# Designing a minibinder against toxin Y4kP

## The starting design

The starting design is an 87-residue minibinder that lays a β-sheet against the bacterial toxin Y4kP, while its two helices meet the toxin's C-terminal tail.

Target: MIEWTEQATRQLDQAHDYITLSNCEEVAARITLQIVTSVQQLAVYPMSGRAGRVPGTRELIISNTPFIVAYAIEKTDIVVLAVYHGAQHWPEGF

Starting binder: SFLEKALKVLEERGIEAELVLSAKGLPILHIYVASYDPDEENEIFKFQMYNFLLYIEDGKVVVKLNGEFDDFSEKFLDKFFELVEAQ

Computed backbone of the complex, before any changes:
């Protein structure tokens, strides 16, 4: 089962609003759907994310976007902790 | 030994990667990269991230991406395989 904290829900809403203002509602809806759909796959593949910056958490990369989803695995449940813009600390490819 | 060569190439270039076992014990190599295009007009897409999943199935390398392949991801993979094959 997948649960969203109030913080994560608020951050998803904030991301949607940001994208709407910087682009358009259609792009915001598409990216938001991609985030939600990617999170839903954690129920099947809970280890899809990398080890998170906070001990005991994992981070799911939302490909083709700057967004990362922080989550925890509690027994058989996925708890979505945050949705945030990825840092520019990642190395570029080749 | 493909996965060992792949890890070496990624480590030499400072590219974050993680070897994870699937539920059935299949080794899956996760590769994490980002792109930044300061000339991209759409602010939200100036910075993008990618998570590639690589594994061996029936003696062949399989590559998956949780997302859509684009010019960056295709060029990254082309260069990646070139470097791994040169090992």
């Amino acid at each position: 089962m997948i649960e969203w904290t109030e913080q994560a829900t608020r951050q998803l809403d904030q991301a949607h609003d940001y994208i709407t203002l910087s682009n358009c509602e259609e792009v915001a809806a598409r990216i938001t759907l991609q985030i939600v759909t990617s999170v839903q796959q954690l129920a099947v593949y809970p280890m899809s994310g990398r080890a998170g910056r906070v001990p005991g958490t994992r981070e799911l990369i939302i490909s083709n976007t700057p967004f990362i989803v922080a989550y925890a695995i509690e027994k058989t449940d996925i708890v979505v902790l945050a949705v945030y813009h990825g840092a520019q600390h990642w190395p570029e490819g080749f | 030994s493909f996965l060992e060569k792949a890890l070496k190439v990624l480590e030499e270039r400072g590219i974050e990667a993680e070897l994870v076992l699937s539920a059935k014990g299949l080794p899956i190599l996760h590769i994490y990269v980002a792109s930044y295009d300061p000339d991209e007009e759409n602010e939200i897409f100036k910075f993008q991230m990618y998570n590639f999943l690589l594994y061996i199935e029936d003696g062949k390398v399989v590559v998956k991406l949780n997302g859509e392949f684009d010019d960056f991801s295709e060029k990254f993979l082309d260069k990646f395989f070139e470097l791994v094959e040169a090992q």

In binder strand 3, M49 pairs its backbone with target N64 and T65 and points into a mostly hydrophobic pocket. Binder E16 and E18 form salt bridges with target R50 and R58, and several helix residues surround target F94.

All structures and effects on binding here are computational predictions, not measurements. Each step modifies the baseline, the best design so far. Changes are always in the binder, and target residues are marked as such.

## The strand pairing and nearby loops

Step 1 is Q48→F/N66→D/F80→L. Q48 rests on target N64, N66 hydrogen-bonds through its backbone to target S63, and F80 touches target F94. Once these changes are introduced, the predicted interaction weakens, and they are dropped. No reliable bound structure emerges, so contacts cannot show which change is responsible.

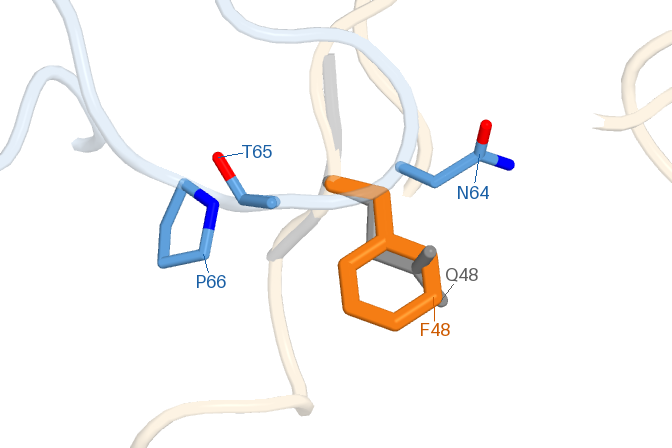
Q48→F beside target N64, T65 and P66, with the old side chain gray, the new one orange and the target blue. In every panel, a dashed line is a polar contact in that particular model; only those that persist from model to model count as bonds in the text.

Step 2, N42→Q/F47→S, replaces an asparagine bonded to target N23 and a ring lying against target P66, H85 and G86. When the pair is modeled, the complex is destabilized, so the baseline stays. The binder's placement becomes uncertain. Losing the ring's nonpolar surface is a plausible cause, though it is not isolated.

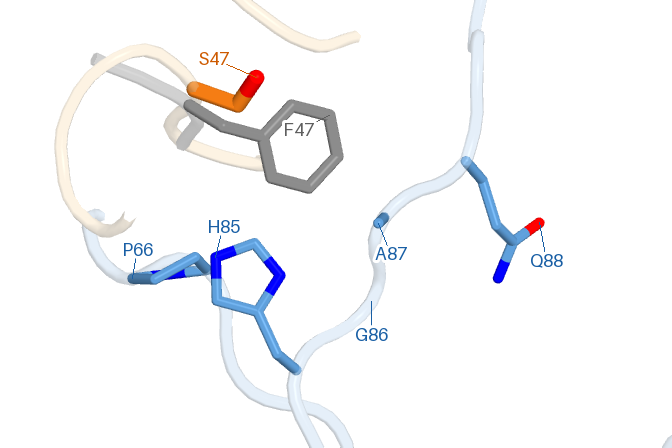
F47→S with target P66 and H85 through Q88.

Step 3 is I44→L/N51→S. I44 sits among target Y18, I19, P66 and F67, while N51 touches target I61 and bonds through its backbone to target S63. The outcome is a predicted gain in binding, and both changes enter the baseline. L44 keeps all but target Y18, S51 keeps both contacts, and binder N66 now bonds through its side chain to target I61 and S63. The smaller serine may make room for this network, but either change could contribute.

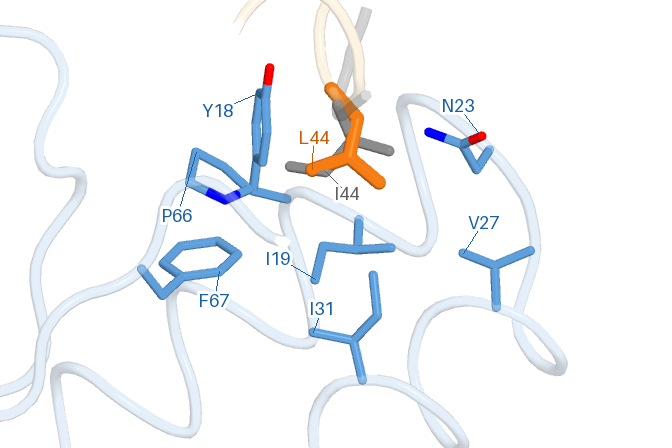
I44→L among target Y18, I19, P66, F67 and their neighbours.

Step 4, M49→L, alters the pocket residue, which touches target P66, F67, I68, G86 and W90. The variant shows better predicted binding and becomes the baseline. L49 preserves the backbone pairing and contacts target I61, P66, I68 and W90. Branched and less flexible than methionine, leucine probably fits this pocket while giving up less freedom of movement.

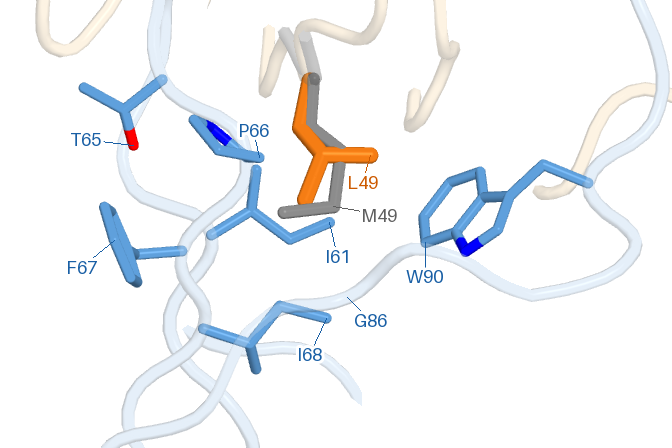
M49→L near target I61, P66, I68 and W90.

## The sheet face and its edges

Step 5 is H30→S/A34→G/K64→L. In strand 2, H30 touches target S48 and A34 touches target W90; K64 in strand 4 has no steady partner. With these changes present, the binder's hold is predicted to tighten greatly, and all three are kept. S30 only grazes the target, G34 pairs its backbone with target P91, and L64 meets target Y45. Binder V20, S22 and A23 also engage target M47, Y45 and V44, respectively. Less bulk and charge may let the sheet settle closer, though no single change can take the credit.

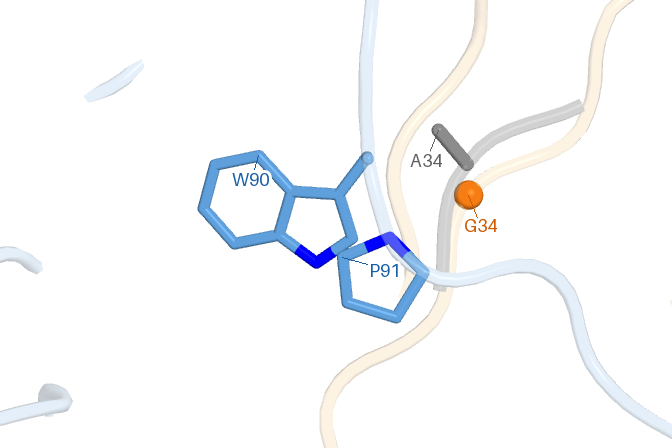
A34→G beside target W90 and P91.

Step 6 is A23→G/I28→L. Loop residue A23 touches target V44 and P46, with a backbone bond to the former, and I28 leans on target Y45. Once the pair is introduced, the modeled interaction weakens sharply, and neither is kept. G23 loses its contacts, L28 only brushes target Y45, and binder V20 and S22 disengage too. This edge may depend on alanine's restraint of the loop, isoleucine's shape, or both.

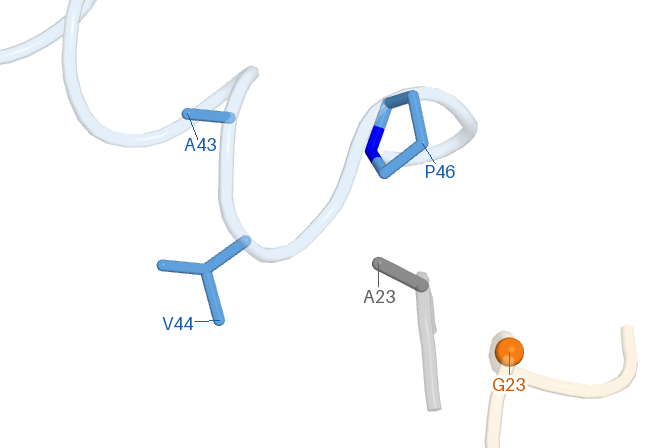
A23→G with target A43, V44 and P46.

## Strand 3 and its surroundings

Step 7 is F45→L/L49→M. Loop residue F45 touches target I31, and L49 fills the pocket. When this pair is modeled, the complex is strongly destabilized, so the baseline stands. L45 scarcely reaches the target helix, while M49 gains target F67 but loses target W90. Step 4 suggests that methionine explains part of the loss, and the shorter reach at 45 may add to it.

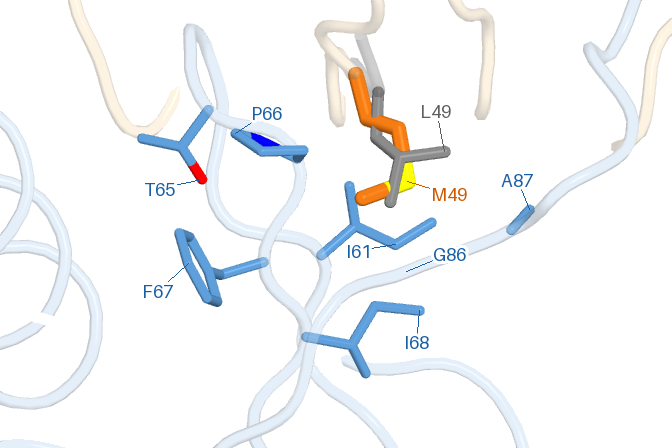
L49→M among target I61, T65 through I68, G86 and A87.

Step 8, L49→H/L65→Y, replaces the pocket leucine and a loop leucine resting on target S63. The outcome is a large predicted loss of binding, and both changes are discarded. There is no dependable pose to inspect. Polar histidine may suit the pocket poorly, but the bulkier tyrosine could also matter.

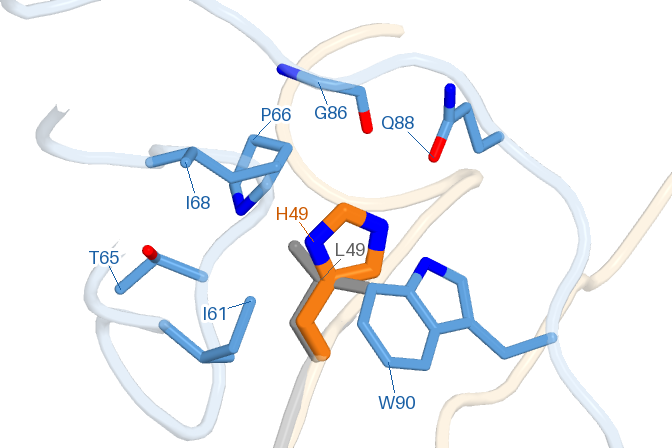
L49→H near target I61, P66, I68 and W90.

Step 9 is S51→N/F76→D. S51 contacts target I61 and S63, and F76 in helix 2 covers target G93 and F94. This variant shows poorer predicted binding and is set aside. N51 keeps serine's contacts, but D76 has no steady partner, and binder R13 and I15 release the tail. A charge in place of the ring likely disrupts the cluster around target F94, although the reversal at 51 may contribute.

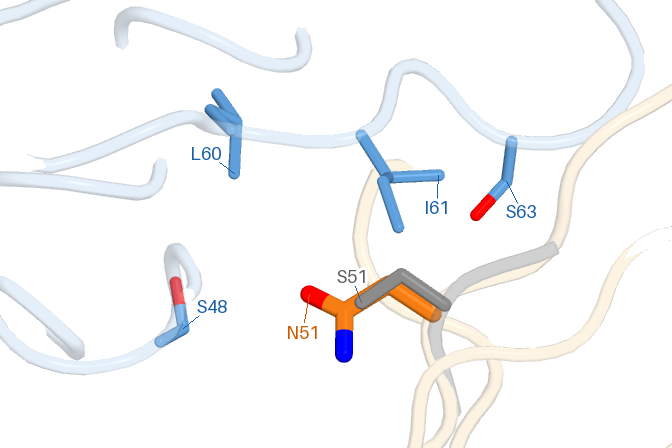
S51→N with target S48, L60, I61 and S63.

Step 10, L49→E/E68→D, changes the pocket residue and a loop residue whose backbone bonds to target N64. With both present, the binder's hold is expected to loosen greatly, so neither is adopted. D68 keeps its bond, whereas E49 loses target P66 and I68, and binder G34 unpairs from target P91. The cost of burying a carboxylate is the likeliest explanation.

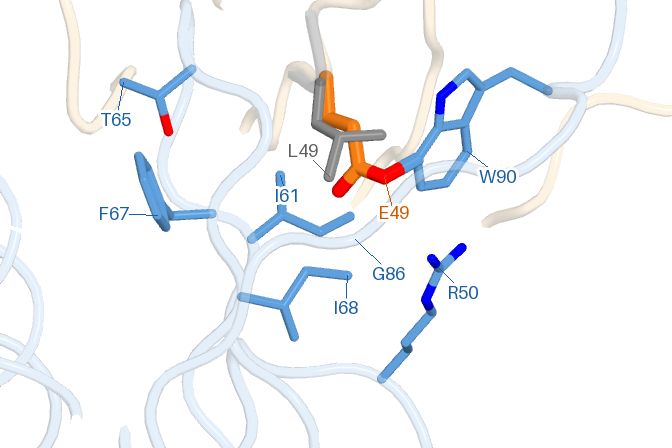
L49→E near target R50, I61, I68 and W90.

## The sheet against the target's Y45–R50 loop

Step 11 is Y32→W/Y55→F. Y32 bonds to the backbone of target S48 and lies against target G49, R50 and I61; Y55 only skims target Y45. Once both are introduced, the predicted interaction strengthens, and they join the baseline. The contacts stay the same and so do not explain the gain. The larger indole may cover the same patch more fully, but the changes are not separated.

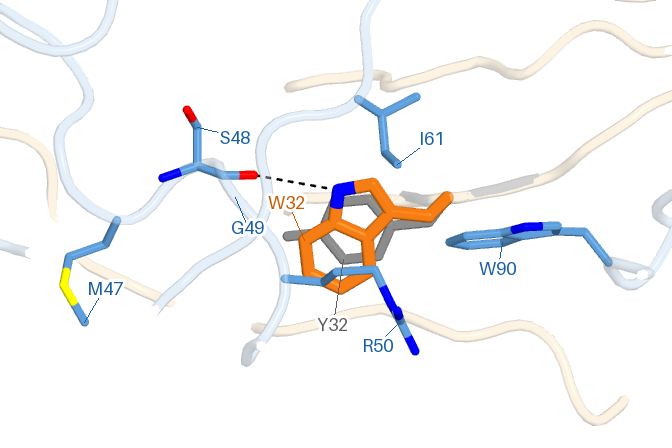
Y32→W against target M47 through R50, I61 and W90.

Step 12, L53→F, enlarges a strand 3 residue touching target Y45 and S48. When it is modeled, the complex is heavily destabilized, and leucine stays. F53 retains only target S48, and binder V20, S22 and A23 lose the contacts gained in step 5. The ring probably props that edge of the sheet away from the target.

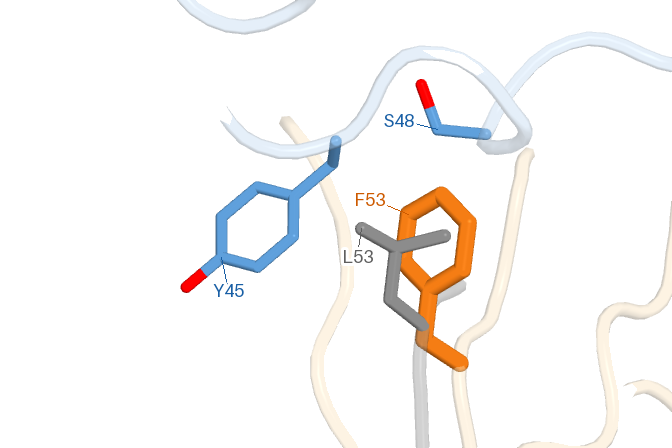
L53→F beside target Y45 and S48.

Step 13 is A23→V/G34→E/L49→E. A23 and G34 pair their backbones with target V44 and P91, and L49 occupies the pocket. The outcome is a large loss of predicted binding, so the baseline is retained. V23 keeps alanine's contacts, but E34 loses the backbone bond. E49 forms a salt bridge with target R50 while giving up target P66, I68 and W90, suggesting that the bridge cannot make up for these losses.

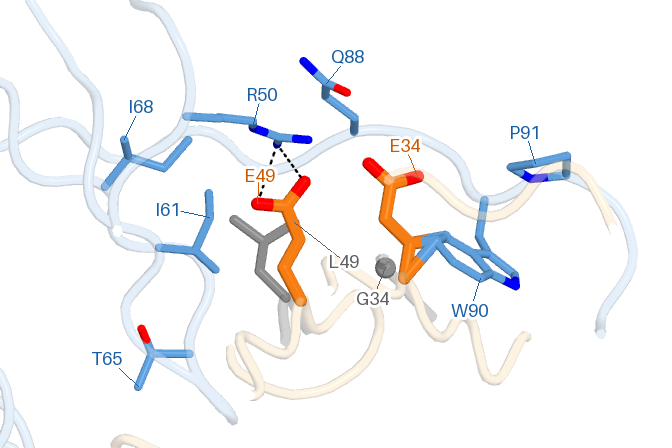
L49→E and G34→E near target R50, I61, W90 and P91.

Step 14, W32→Y/L49→M, replaces the tryptophan lying on target G49, R50 and I61, along with the pocket leucine. The variant shows much poorer predicted binding and is dropped. Y32 loses target G49 but gains target W90 and a bond to the backbone of target R50, while M49 adds target F67. These contacts do not explain the drop, but its direction agrees with steps 4 and 11.

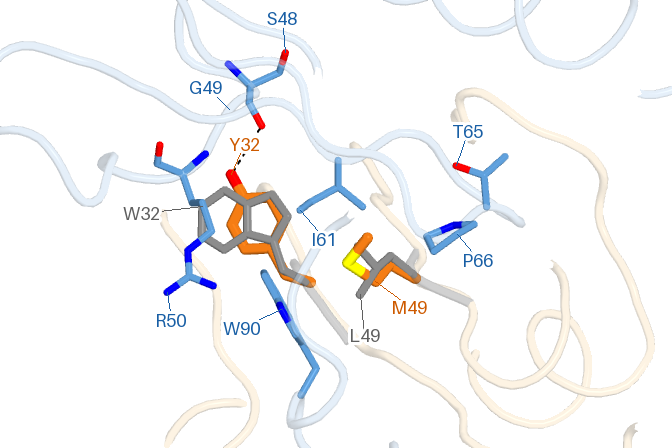
L49→M and W32→Y near target S48 through R50, I61, P66 and W90.

## The rim of the interface

Step 15 is F45→Y/L64→F, at residues touching target I31 and Y45, respectively. With both present, the predicted hold stays about the same, and the baseline is left as it is. Binder Y45 now hydrogen-bonds to target R30, and F64 shifts onto target Q41. The new contacts may roughly offset the old.

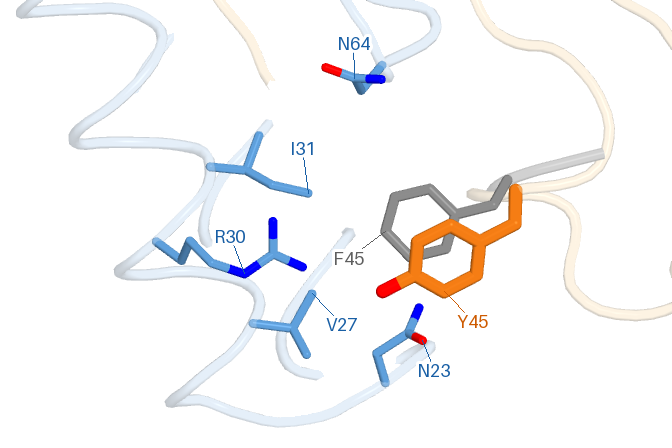
F45→Y with target N23, V27, R30, I31 and N64.

Step 16 is R13→E/E16→D. R13 touches target F94, and E16 forms a salt bridge with target R50. Once these are introduced, the computed interaction persists essentially unaltered, and they are not carried forward. Both contacts survive, suggesting that charge matters little at 13 and that a shorter acid suffices at 16.

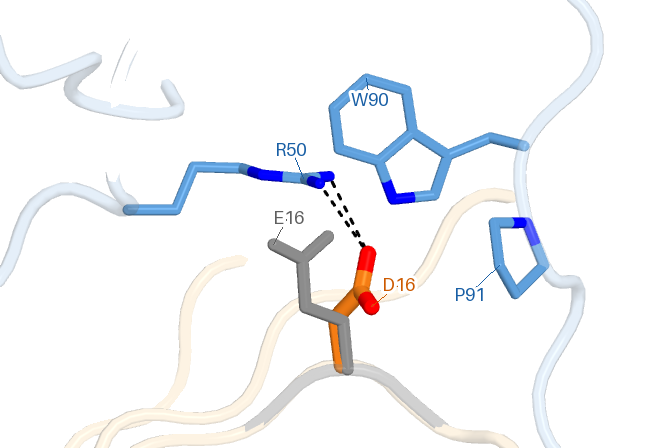
E16→D with target R50, W90 and P91.

Step 17 is E18→W/V33→L/N66→Q. E18 forms a salt bridge with target R58, V33 grazes the tail, and N66 hydrogen-bonds to target Q34, S38, I61 and S63. When the trio is modeled, the complex is greatly destabilized, and the baseline stands. No trustworthy pose results. Removing the acid or lengthening the closely bonded amide could each be costly, but the cause is unresolved.

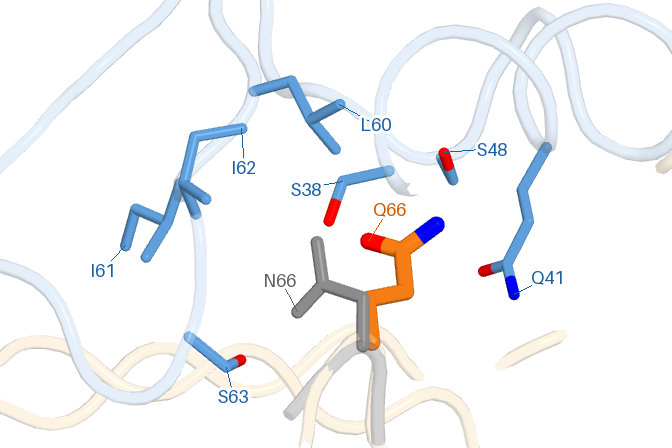
N66→Q near target S38, Q41 and L60 through S63.

## What Y4kP wants from a binder

The best design is the baseline from step 11, carrying H30→S/Y32→W/A34→G/I44→L/M49→L/N51→S/Y55→F/K64→L. It is predicted to bind far better than the start, with a confidently modeled interface.

Final binder: SFLEKALKVLEERGIEAELVLSAKGLPILSIWVGSYDPDEENELFKFQLYSFLLFIEDGKVVVLLNGEFDDFSEKFLDKFFELVEAQ

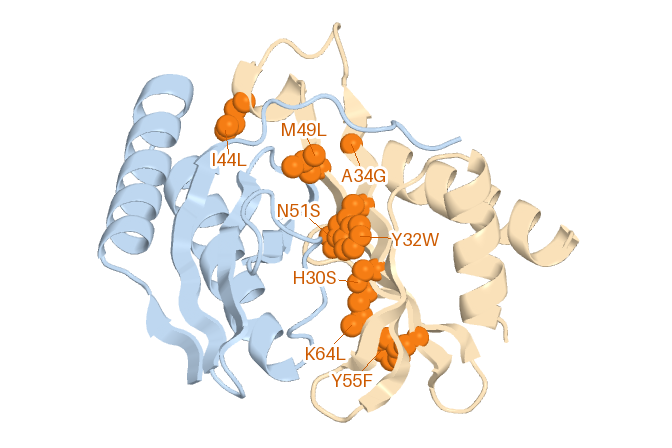
The final complex, with the target pale blue, the binder pale orange and side chains that differ from the start as orange spheres.

The predictions favor a strand paired with target N64 and T65, with leucine at binder position 49 filling the pocket formed by target I61, P66, I68 and W90. Around it they favor a close-fitting sheet: tryptophan at 32, small residues at 30, 34 and 51, and leucines at 53 and 64 against target Y45. Binder A23 and I28 hold one edge, L44 and F47 cover target P66, N66 supplies hydrogen bonds, and F76 and F80 enclose target F94. Acids at 16 and 18 meet the target's arginines. Only the preferences at 49 and 53 rest on single changes; the others are inferred from grouped changes and contacts.

The predictions disfavor methionine at 49 and phenylalanine at 53. Combinations that put a polar or charged residue at 49, glycine at 23, or an acid at 34 or 76 also fare poorly. Rim positions 13, 16, 45 and 64 appear more tolerant when the replacement still finds a partner on the target.